Student: The target is an ATP cone domain-containing protein from an unclassified Sphingobacterium, possibly just one domain of it.

Target sequence: MLVKKYSGELVPFNSDSLRHSLTRSGANNEQVEKVYTQIKEKLFDGISTRELYQLAFEALKSQRNSFAARYSLKKHFVN

Starting minibinder: MTLEEIKEEIKRRFEEAKKEIKEKRGVDIDDLLDEFEDEAMRELDENEDNIDELFPIFRQVNIELHFFKGILQ

Structure prediction before any mutation:
């Protein structure tokens, strides 16, 4: 697929590189697949660099919200 | 590491990521990174008396920043 740089130039982008970047960042396999799937579902040919970062932001924010909800439950529940 | 030391290191890492992404990718995502930084600081404050929760927050920040820096490599 092609990503559109700020200059307007279209460059090849392999979505598998998202997995590699997440793995190298220290994410576990579950985190990698969840974030990857959320980004991939919304990727489109000609997506801008900014839009790609926005998708990554939204996917990571969704994962953080699960993490925050877990902390909130921990503070309010005793099993 | 103290809560204050964790906060300072997070602030430093966000600043470095902002510079690197602008310089190497030509894109300005400071607004997105600011939102994550603010959320991280809020989470640290909410858990300041629970050391077991501070490290997961810091680790998640590092995963996210490294990912953003590498996403278009």

All structures and binding effects here are computed, not measured. What does the first trial, R25Q/H66K, do?

Tutor: Binder Arg25 grazes target Tyr53, while binder His66 packs against target Arg24 and Ser25, hydrogen-bonding to the serine. The pair is predicted to boost binding and becomes the baseline. Gln25 brushes target Lys5 and Tyr53, and Lys66 keeps only the Ser25 packing. Removing a positive charge near Lys5 may help, but neither replacement is tested alone.

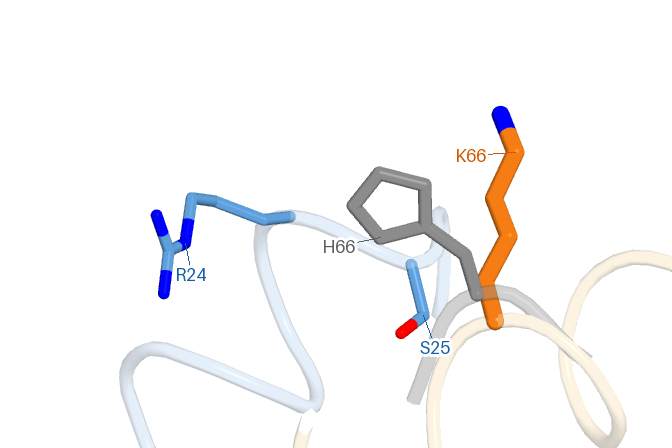
H66K beside target Arg24 and Ser25, with the old side chain gray, the new orange and target residues blue. Each close-up shows one of several predicted models, with close polar atoms joined by dashes; a bond that most other predictions lack is treated as absent in the text.

Student: What about E35S/R59K?

Tutor: Binder Glu35 rests on target Phe57 and salt-bridges to Lys61; binder Arg59 hydrogen-bonds to the target's Gly26 backbone. Predicted binding is essentially unchanged, so the baseline stays. Both polar links disappear, but binder Glu43 gains a salt bridge to target Arg64, perhaps compensating.

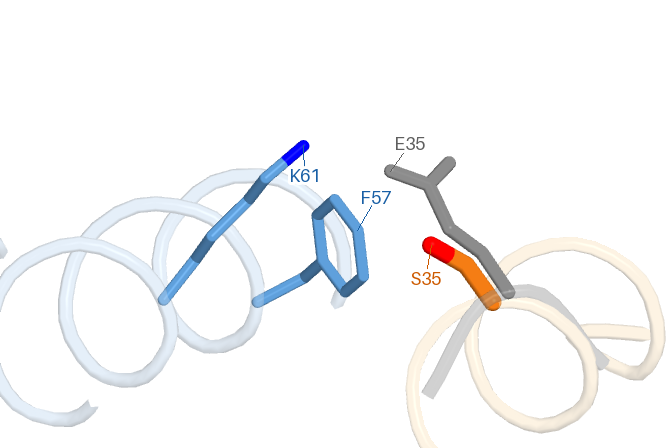
E35S with target Phe57 and Lys61.

Student: And I21V/F36M?

Tutor: Binder Ile21 touches target Tyr53, and binder Phe36 lies against target Phe57, Leu60, Lys61 and Arg64. This is predicted to diminish binding sharply. The binder docks differently, with Val21 out of contact and Met36 on target Asn65 and Ser66. Weaker packing at either position could be responsible.

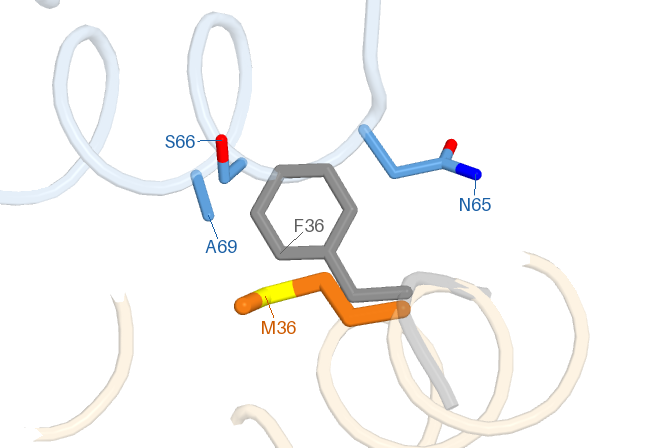
F36M, superimposed, with target Asn65, Ser66 and Ala69.

Student: How does E64R/F67N fare?

Tutor: Binder Glu64 touches target Leu60 and pairs with Arg64. Binder Phe67 nestles among target Leu18, Ser21, Leu22, Ile39 and Leu60. The replacements are predicted to diminish binding greatly, leaving no reliable pose. Charge repulsion and a polar group in a greasy pocket are both plausible causes.

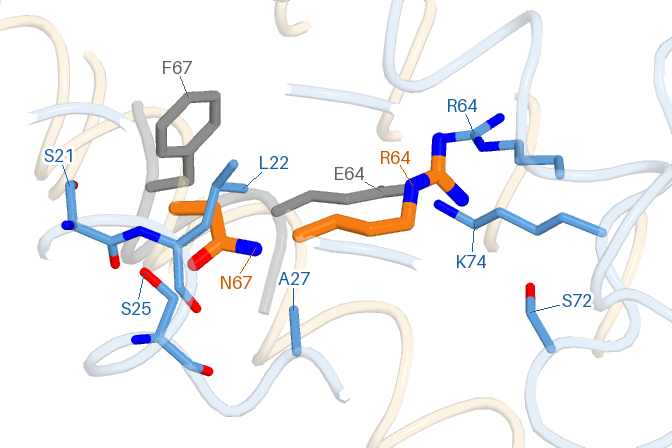
F67N/E64R, superimposed, with target residues including Leu22, Ser25 and Arg64.

Student: What happens with E43Q/I57V?

Tutor: Neither binder residue holds a steady target contact in the baseline. The prediction shows no real change, and the pair is not kept. Gln43 and Val57 also lack lasting contacts, which probably explains the tolerance.

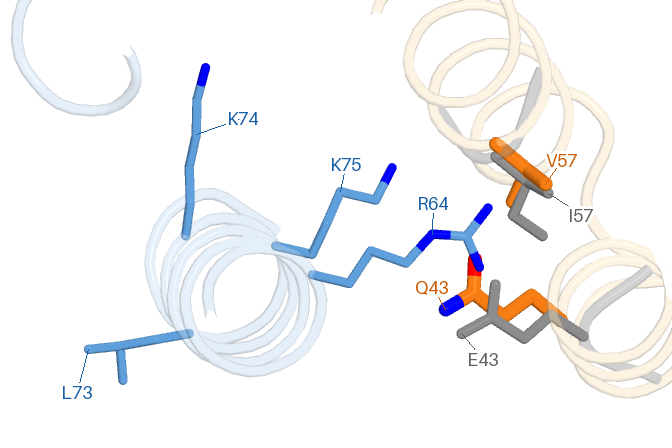
E43Q/I57V with target Arg64, Leu73, Lys74 and Lys75.

Student: Next is I63V/I71L.

Tutor: Binder Ile63 covers target Ser25, Gly26 and Ala27; binder Ile71 meets target Leu18, Leu52 and Tyr53. Predicted binding holds level, and the baseline stands. Val63 loses Ala27, Leu71 loses Leu18, and binder Arg59 drops its hydrogen bond. Similar aliphatic side chains apparently preserve enough packing.

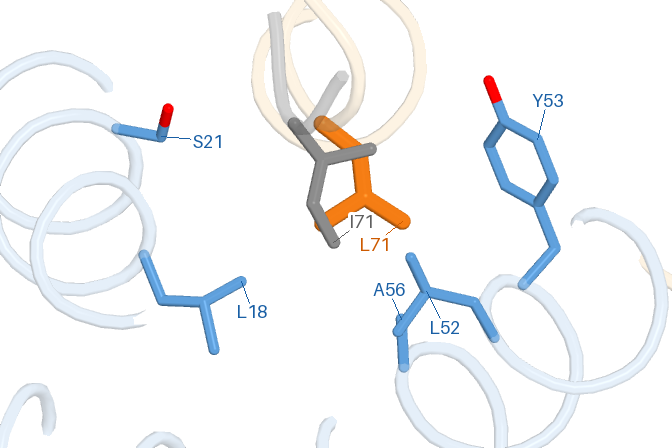
I71L with target Leu18, Ser21, Leu52, Tyr53 and Ala56.

Student: And I63F/F67D?

Tutor: Binder Ile63 sits on the target's Ser25 to Ala27 stretch, and binder Phe67 fills the pocket around target Leu22. Together the replacements are predicted to diminish binding severely, and no dependable pose emerges. Burying aspartate's charge is probably costly, though Phe63 could also crowd the target.

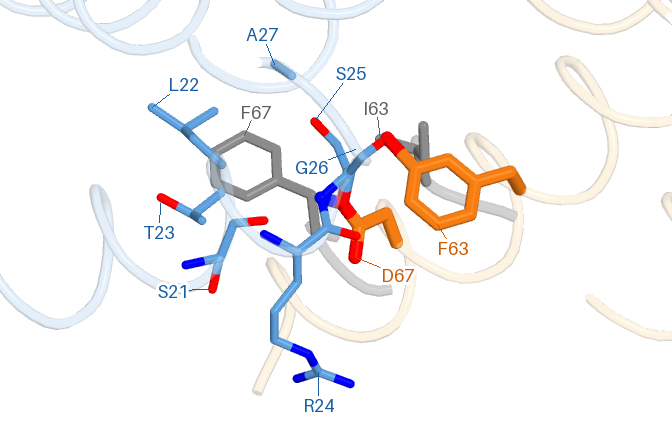
F67D/I63F with the target from Ser21 to Ala27.

Student: What does F36E/F67L do?

Tutor: Binder Phe36 spans the target helix from Phe57 to Arg64, while binder Phe67 occupies its pocket and bonds through its backbone to target Ser25. The pair is predicted to diminish binding substantially. In a shifted pose, Glu36 touches target Phe57 and salt-bridges to Arg64, but Leu67 reaches only target Leu22 and Leu60. The new bridge seemingly cannot offset the lost packing.

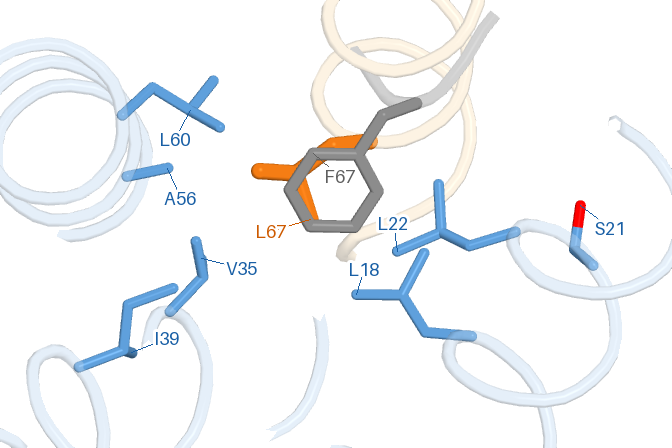
F67L with target residues including Leu18, Leu22, Ile39 and Leu60.

Student: How about F36L/L72F?

Tutor: Binder Phe36 has those same helix contacts, and binder Leu72, in the terminal loop, touches target Phe13, Thr49, Leu52 and Tyr53. This combination is predicted to boost binding and is carried forward. Leu36 retains target Phe57 and Arg64, adding a backbone hydrogen bond to the latter. Phe72 keeps all the leucine's partners and reaches target Val3, so its ring may fill that hydrophobic patch better.

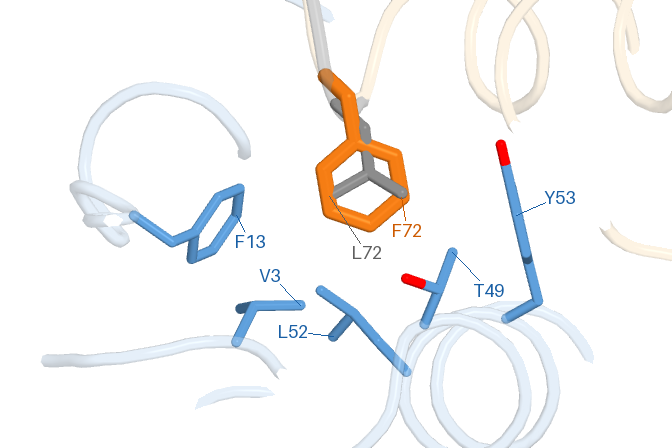
L72F with target Val3, Phe13, Thr49, Leu52 and Tyr53.

Student: Then G26A/V61S?

Tutor: Binder Gly26 only skims target Tyr6, as binder Val61 does target Arg64. The pair is predicted to boost binding, giving a new baseline. Both new residues remain marginal, so their own contacts don't explain it. Elsewhere, target Arg64 trades contact with binder Leu36 for packing with Glu39 and a salt bridge to Glu43, which might contribute.

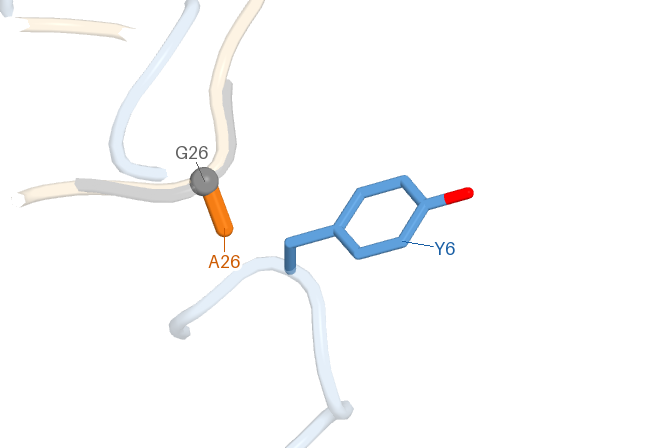
G26A beside target Tyr6.

Student: What comes of A26M/F72K?

Tutor: Binder Ala26 grazes target Tyr6, while binder Phe72 covers the patch around target Phe13 and Leu52. These replacements are predicted to diminish binding drastically, with no trustworthy pose. Lysine probably suits that oily surface poorly, although Met26 may share the blame.

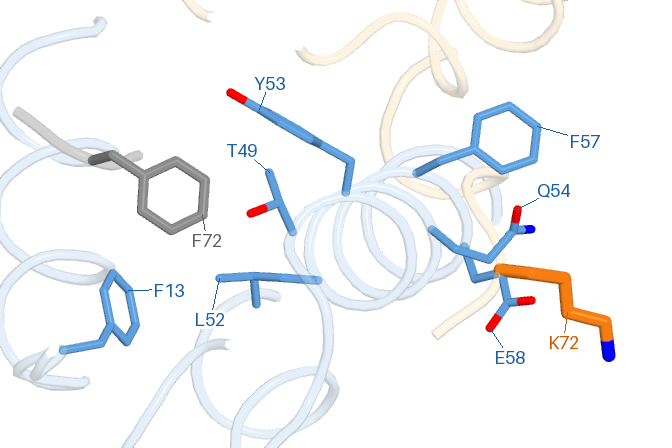
F72K, superimposed, with target residues including Phe13, Leu52 and Tyr53.

Student: And A40V/E64G?

Tutor: Binder Ala40 hardly meets target Arg64, whereas binder Glu64 salt-bridges to it and touches target Leu60. The change is predicted to diminish binding steeply, and the placement becomes uncertain. Glycine cannot supply those side-chain contacts and may loosen the helix; Val40's role is unresolved.

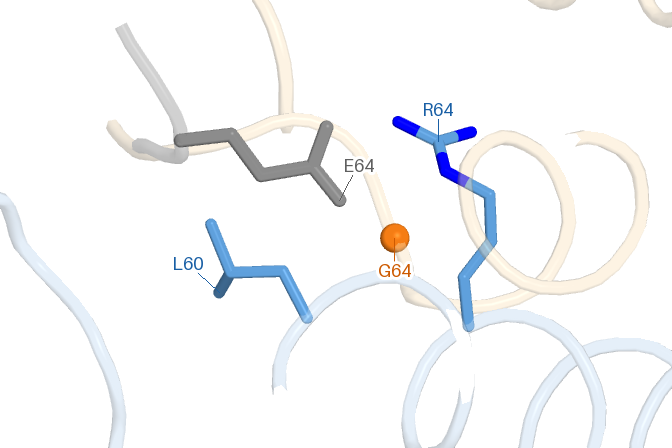
E64G, superimposed, with target Leu60 and Arg64.

Student: What about L36R/R59V?

Tutor: Binder Leu36 rests on target Phe57, and binder Arg59 bonds to the target's Gly26 backbone. They are predicted to diminish binding heavily once replaced. The binder shifts: Arg36 still touches Phe57, but Val59 lands on the target's Phe67, Ala68 and Tyr71. Target Lys61 and Arg64 may repel Arg36, and losing Arg59's bond was tolerated earlier.

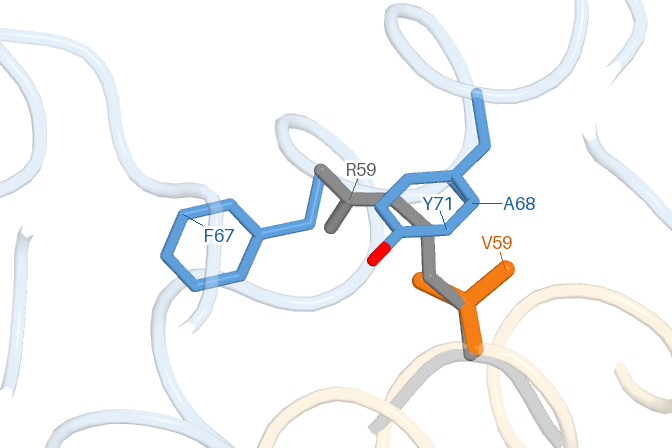
R59V, superimposed, with target Phe67, Ala68 and Tyr71.

Student: How does E64Y/I71F turn out?

Tutor: Binder Glu64 pairs with target Arg64, and binder Ile71 fits against target Phe13, Leu18, Leu52 and Tyr53. The two rings are predicted to diminish binding markedly, without a credible pose. The lost charge pair or crowding at position 71 could explain it.

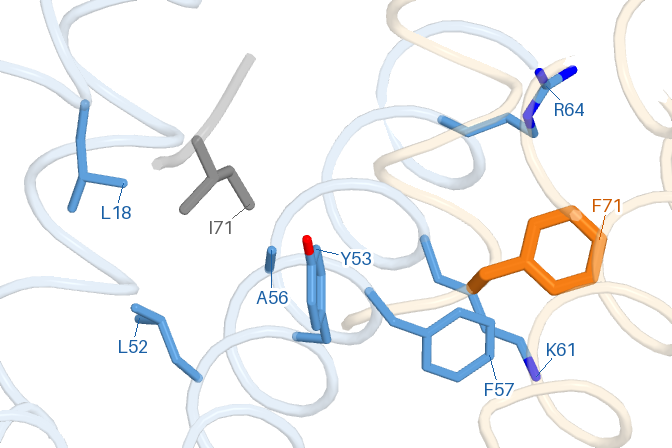
I71F, superimposed, with target residues including Leu18, Leu52 and Tyr53.

Student: Next comes V27W/Q60Y.

Tutor: Binder Val27 lies on target Thr49, Arg50 and Tyr53; binder Gln60 hydrogen-bonds to target Gln31. This pair is predicted to diminish binding by a wide margin, and no pose is convincing. Either aromatic might be too bulky for its site.

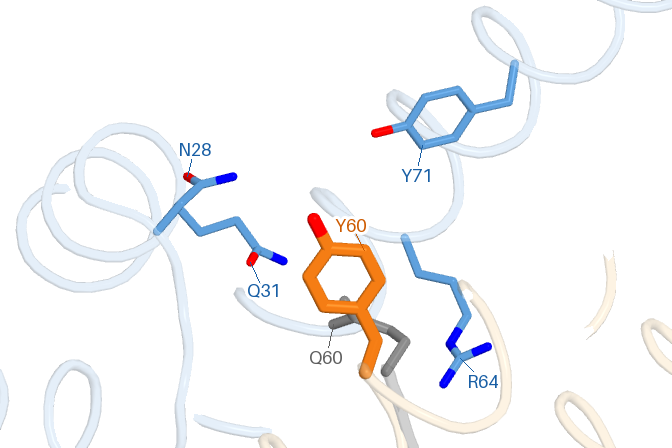
Q60Y, superimposed, with target Asn28, Gln31, Arg64 and Tyr71.

Student: And L36F/E43Q?

Tutor: Binder Leu36 contacts target Phe57, and binder Glu43 now salt-bridges to target Arg64. Binding is predicted to stay about the same, so the baseline remains. Phe36 regains target Leu60 and Lys61, while Gln43 loses the bridge. The effects may cancel, or both may be small.

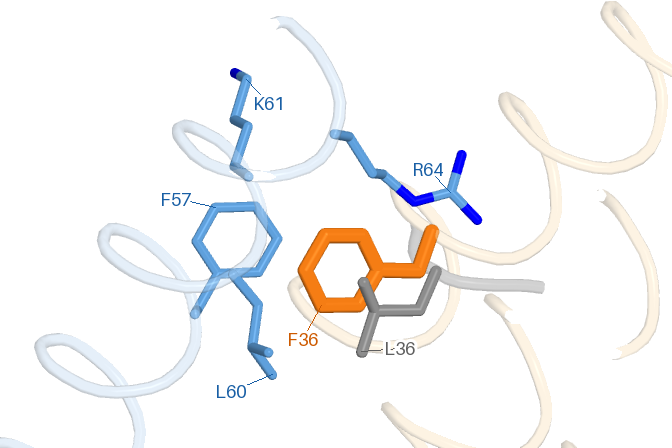
L36F with target Phe57, Leu60, Lys61 and Arg64.

Student: What does L32I/F68Y do?

Tutor: Binder Leu32 touches target Tyr53, Gln54 and Phe57; binder Phe68 packs into target Tyr53, Ala56, Phe57 and Leu60. Though chemically modest, the replacements are predicted to diminish binding sharply. The binder moves, with Ile32 grazing target Leu73 and Tyr68 hydrogen-bonding to target Ser72 and the Ala69 backbone. The original site may not accommodate a hydroxyl, or isoleucine's branching may fit badly.

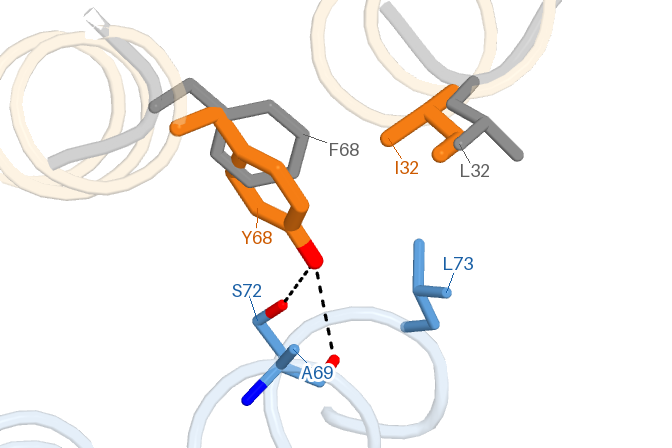
F68Y/L32I, superimposed, with target Ala69, Ser72 and Leu73.

Student: How about I63V/F72M?

Tutor: Binder Ile63 lies over target Ser25 to Ala27, and binder Phe72 over the Phe13 patch. The result is predicted to diminish binding greatly, with no settled pose. Val63 was tolerated in an earlier design, so suspicion falls on Met72, whose flexible chain may fill the patch poorly.

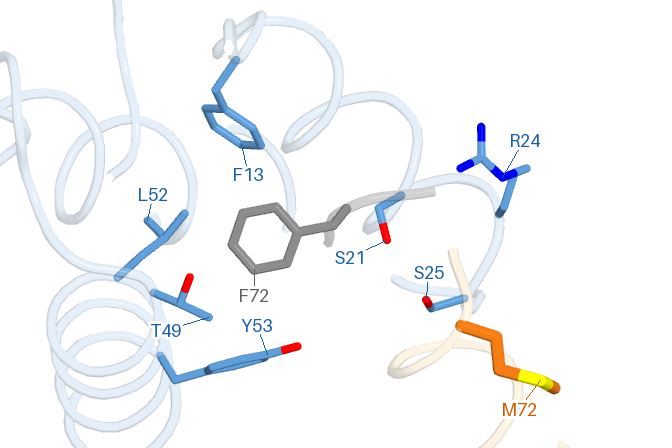
F72M, superimposed, with target residues including Phe13, Thr49, Leu52 and Tyr53.

Student: And A26S/Q60Y?

Tutor: Binder Ala26 brushes target Tyr6, and binder Gln60 bonds to target Gln31. The pair is predicted to diminish binding severely, again without a reliable pose. Tyr60 has now fared poorly with two different partners, suggesting that it disrupts this polar contact.

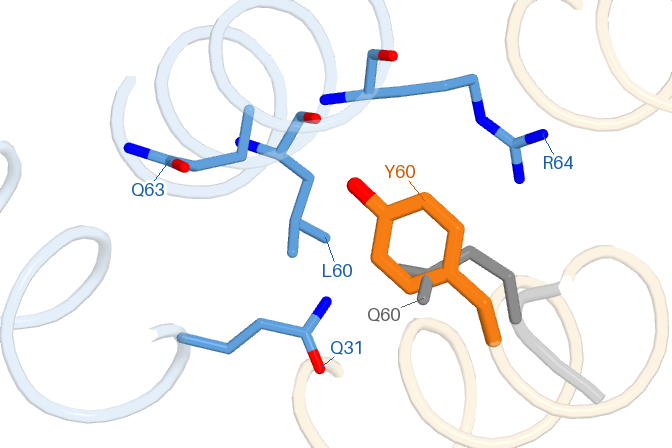
Q60Y, superimposed, with target Gln31, Leu60, Gln63 and Arg64.

Student: Which design is best overall?

Tutor: The one carrying R25Q/H66K, F36L/L72F and G26A/V61S, which is predicted to bind far better than the start.

Final minibinder: MTLEEIKEEIKRRFEEAKKEIKEKQAVDIDDLLDELEDEAMRELDENEDNIDELFPIFRQSNIELKFFKGIFQ

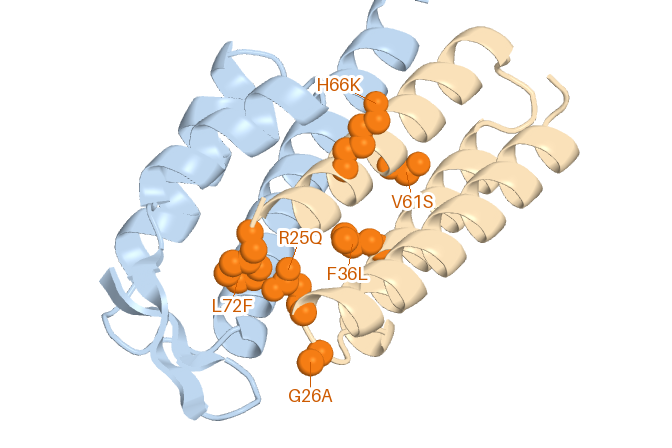
The final complex, with the target pale blue, the binder pale orange and changed side chains as orange spheres.

Student: So what does this target want from a binder?

Tutor: The predictions favor a hydrophobic core built around the end of the binder's third helix. That means Phe67 in the target's Leu18, Leu22 and Ile39 pocket, Phe68 against target Tyr53 and Phe57, isoleucine or leucine at 71, and Phe72 on the target's Val3 and Phe13 patch. Binder Ile21, Val27 and Leu32 add packing on target Tyr53, with leucine or phenylalanine at 36 and isoleucine or valine at 63 alongside.

Around that core, they favor acidic residues facing the target's Arg50, Lys61 and Arg64, especially binder Glu64, and keeping binder Gln60 opposite target Gln31. They disfavor smaller or polar residues at binder position 67, lysine or methionine at 72, charges at 36, and tyrosine at 60 or 68. Because every replacement came with a partner, these preferences for single positions remain inferences.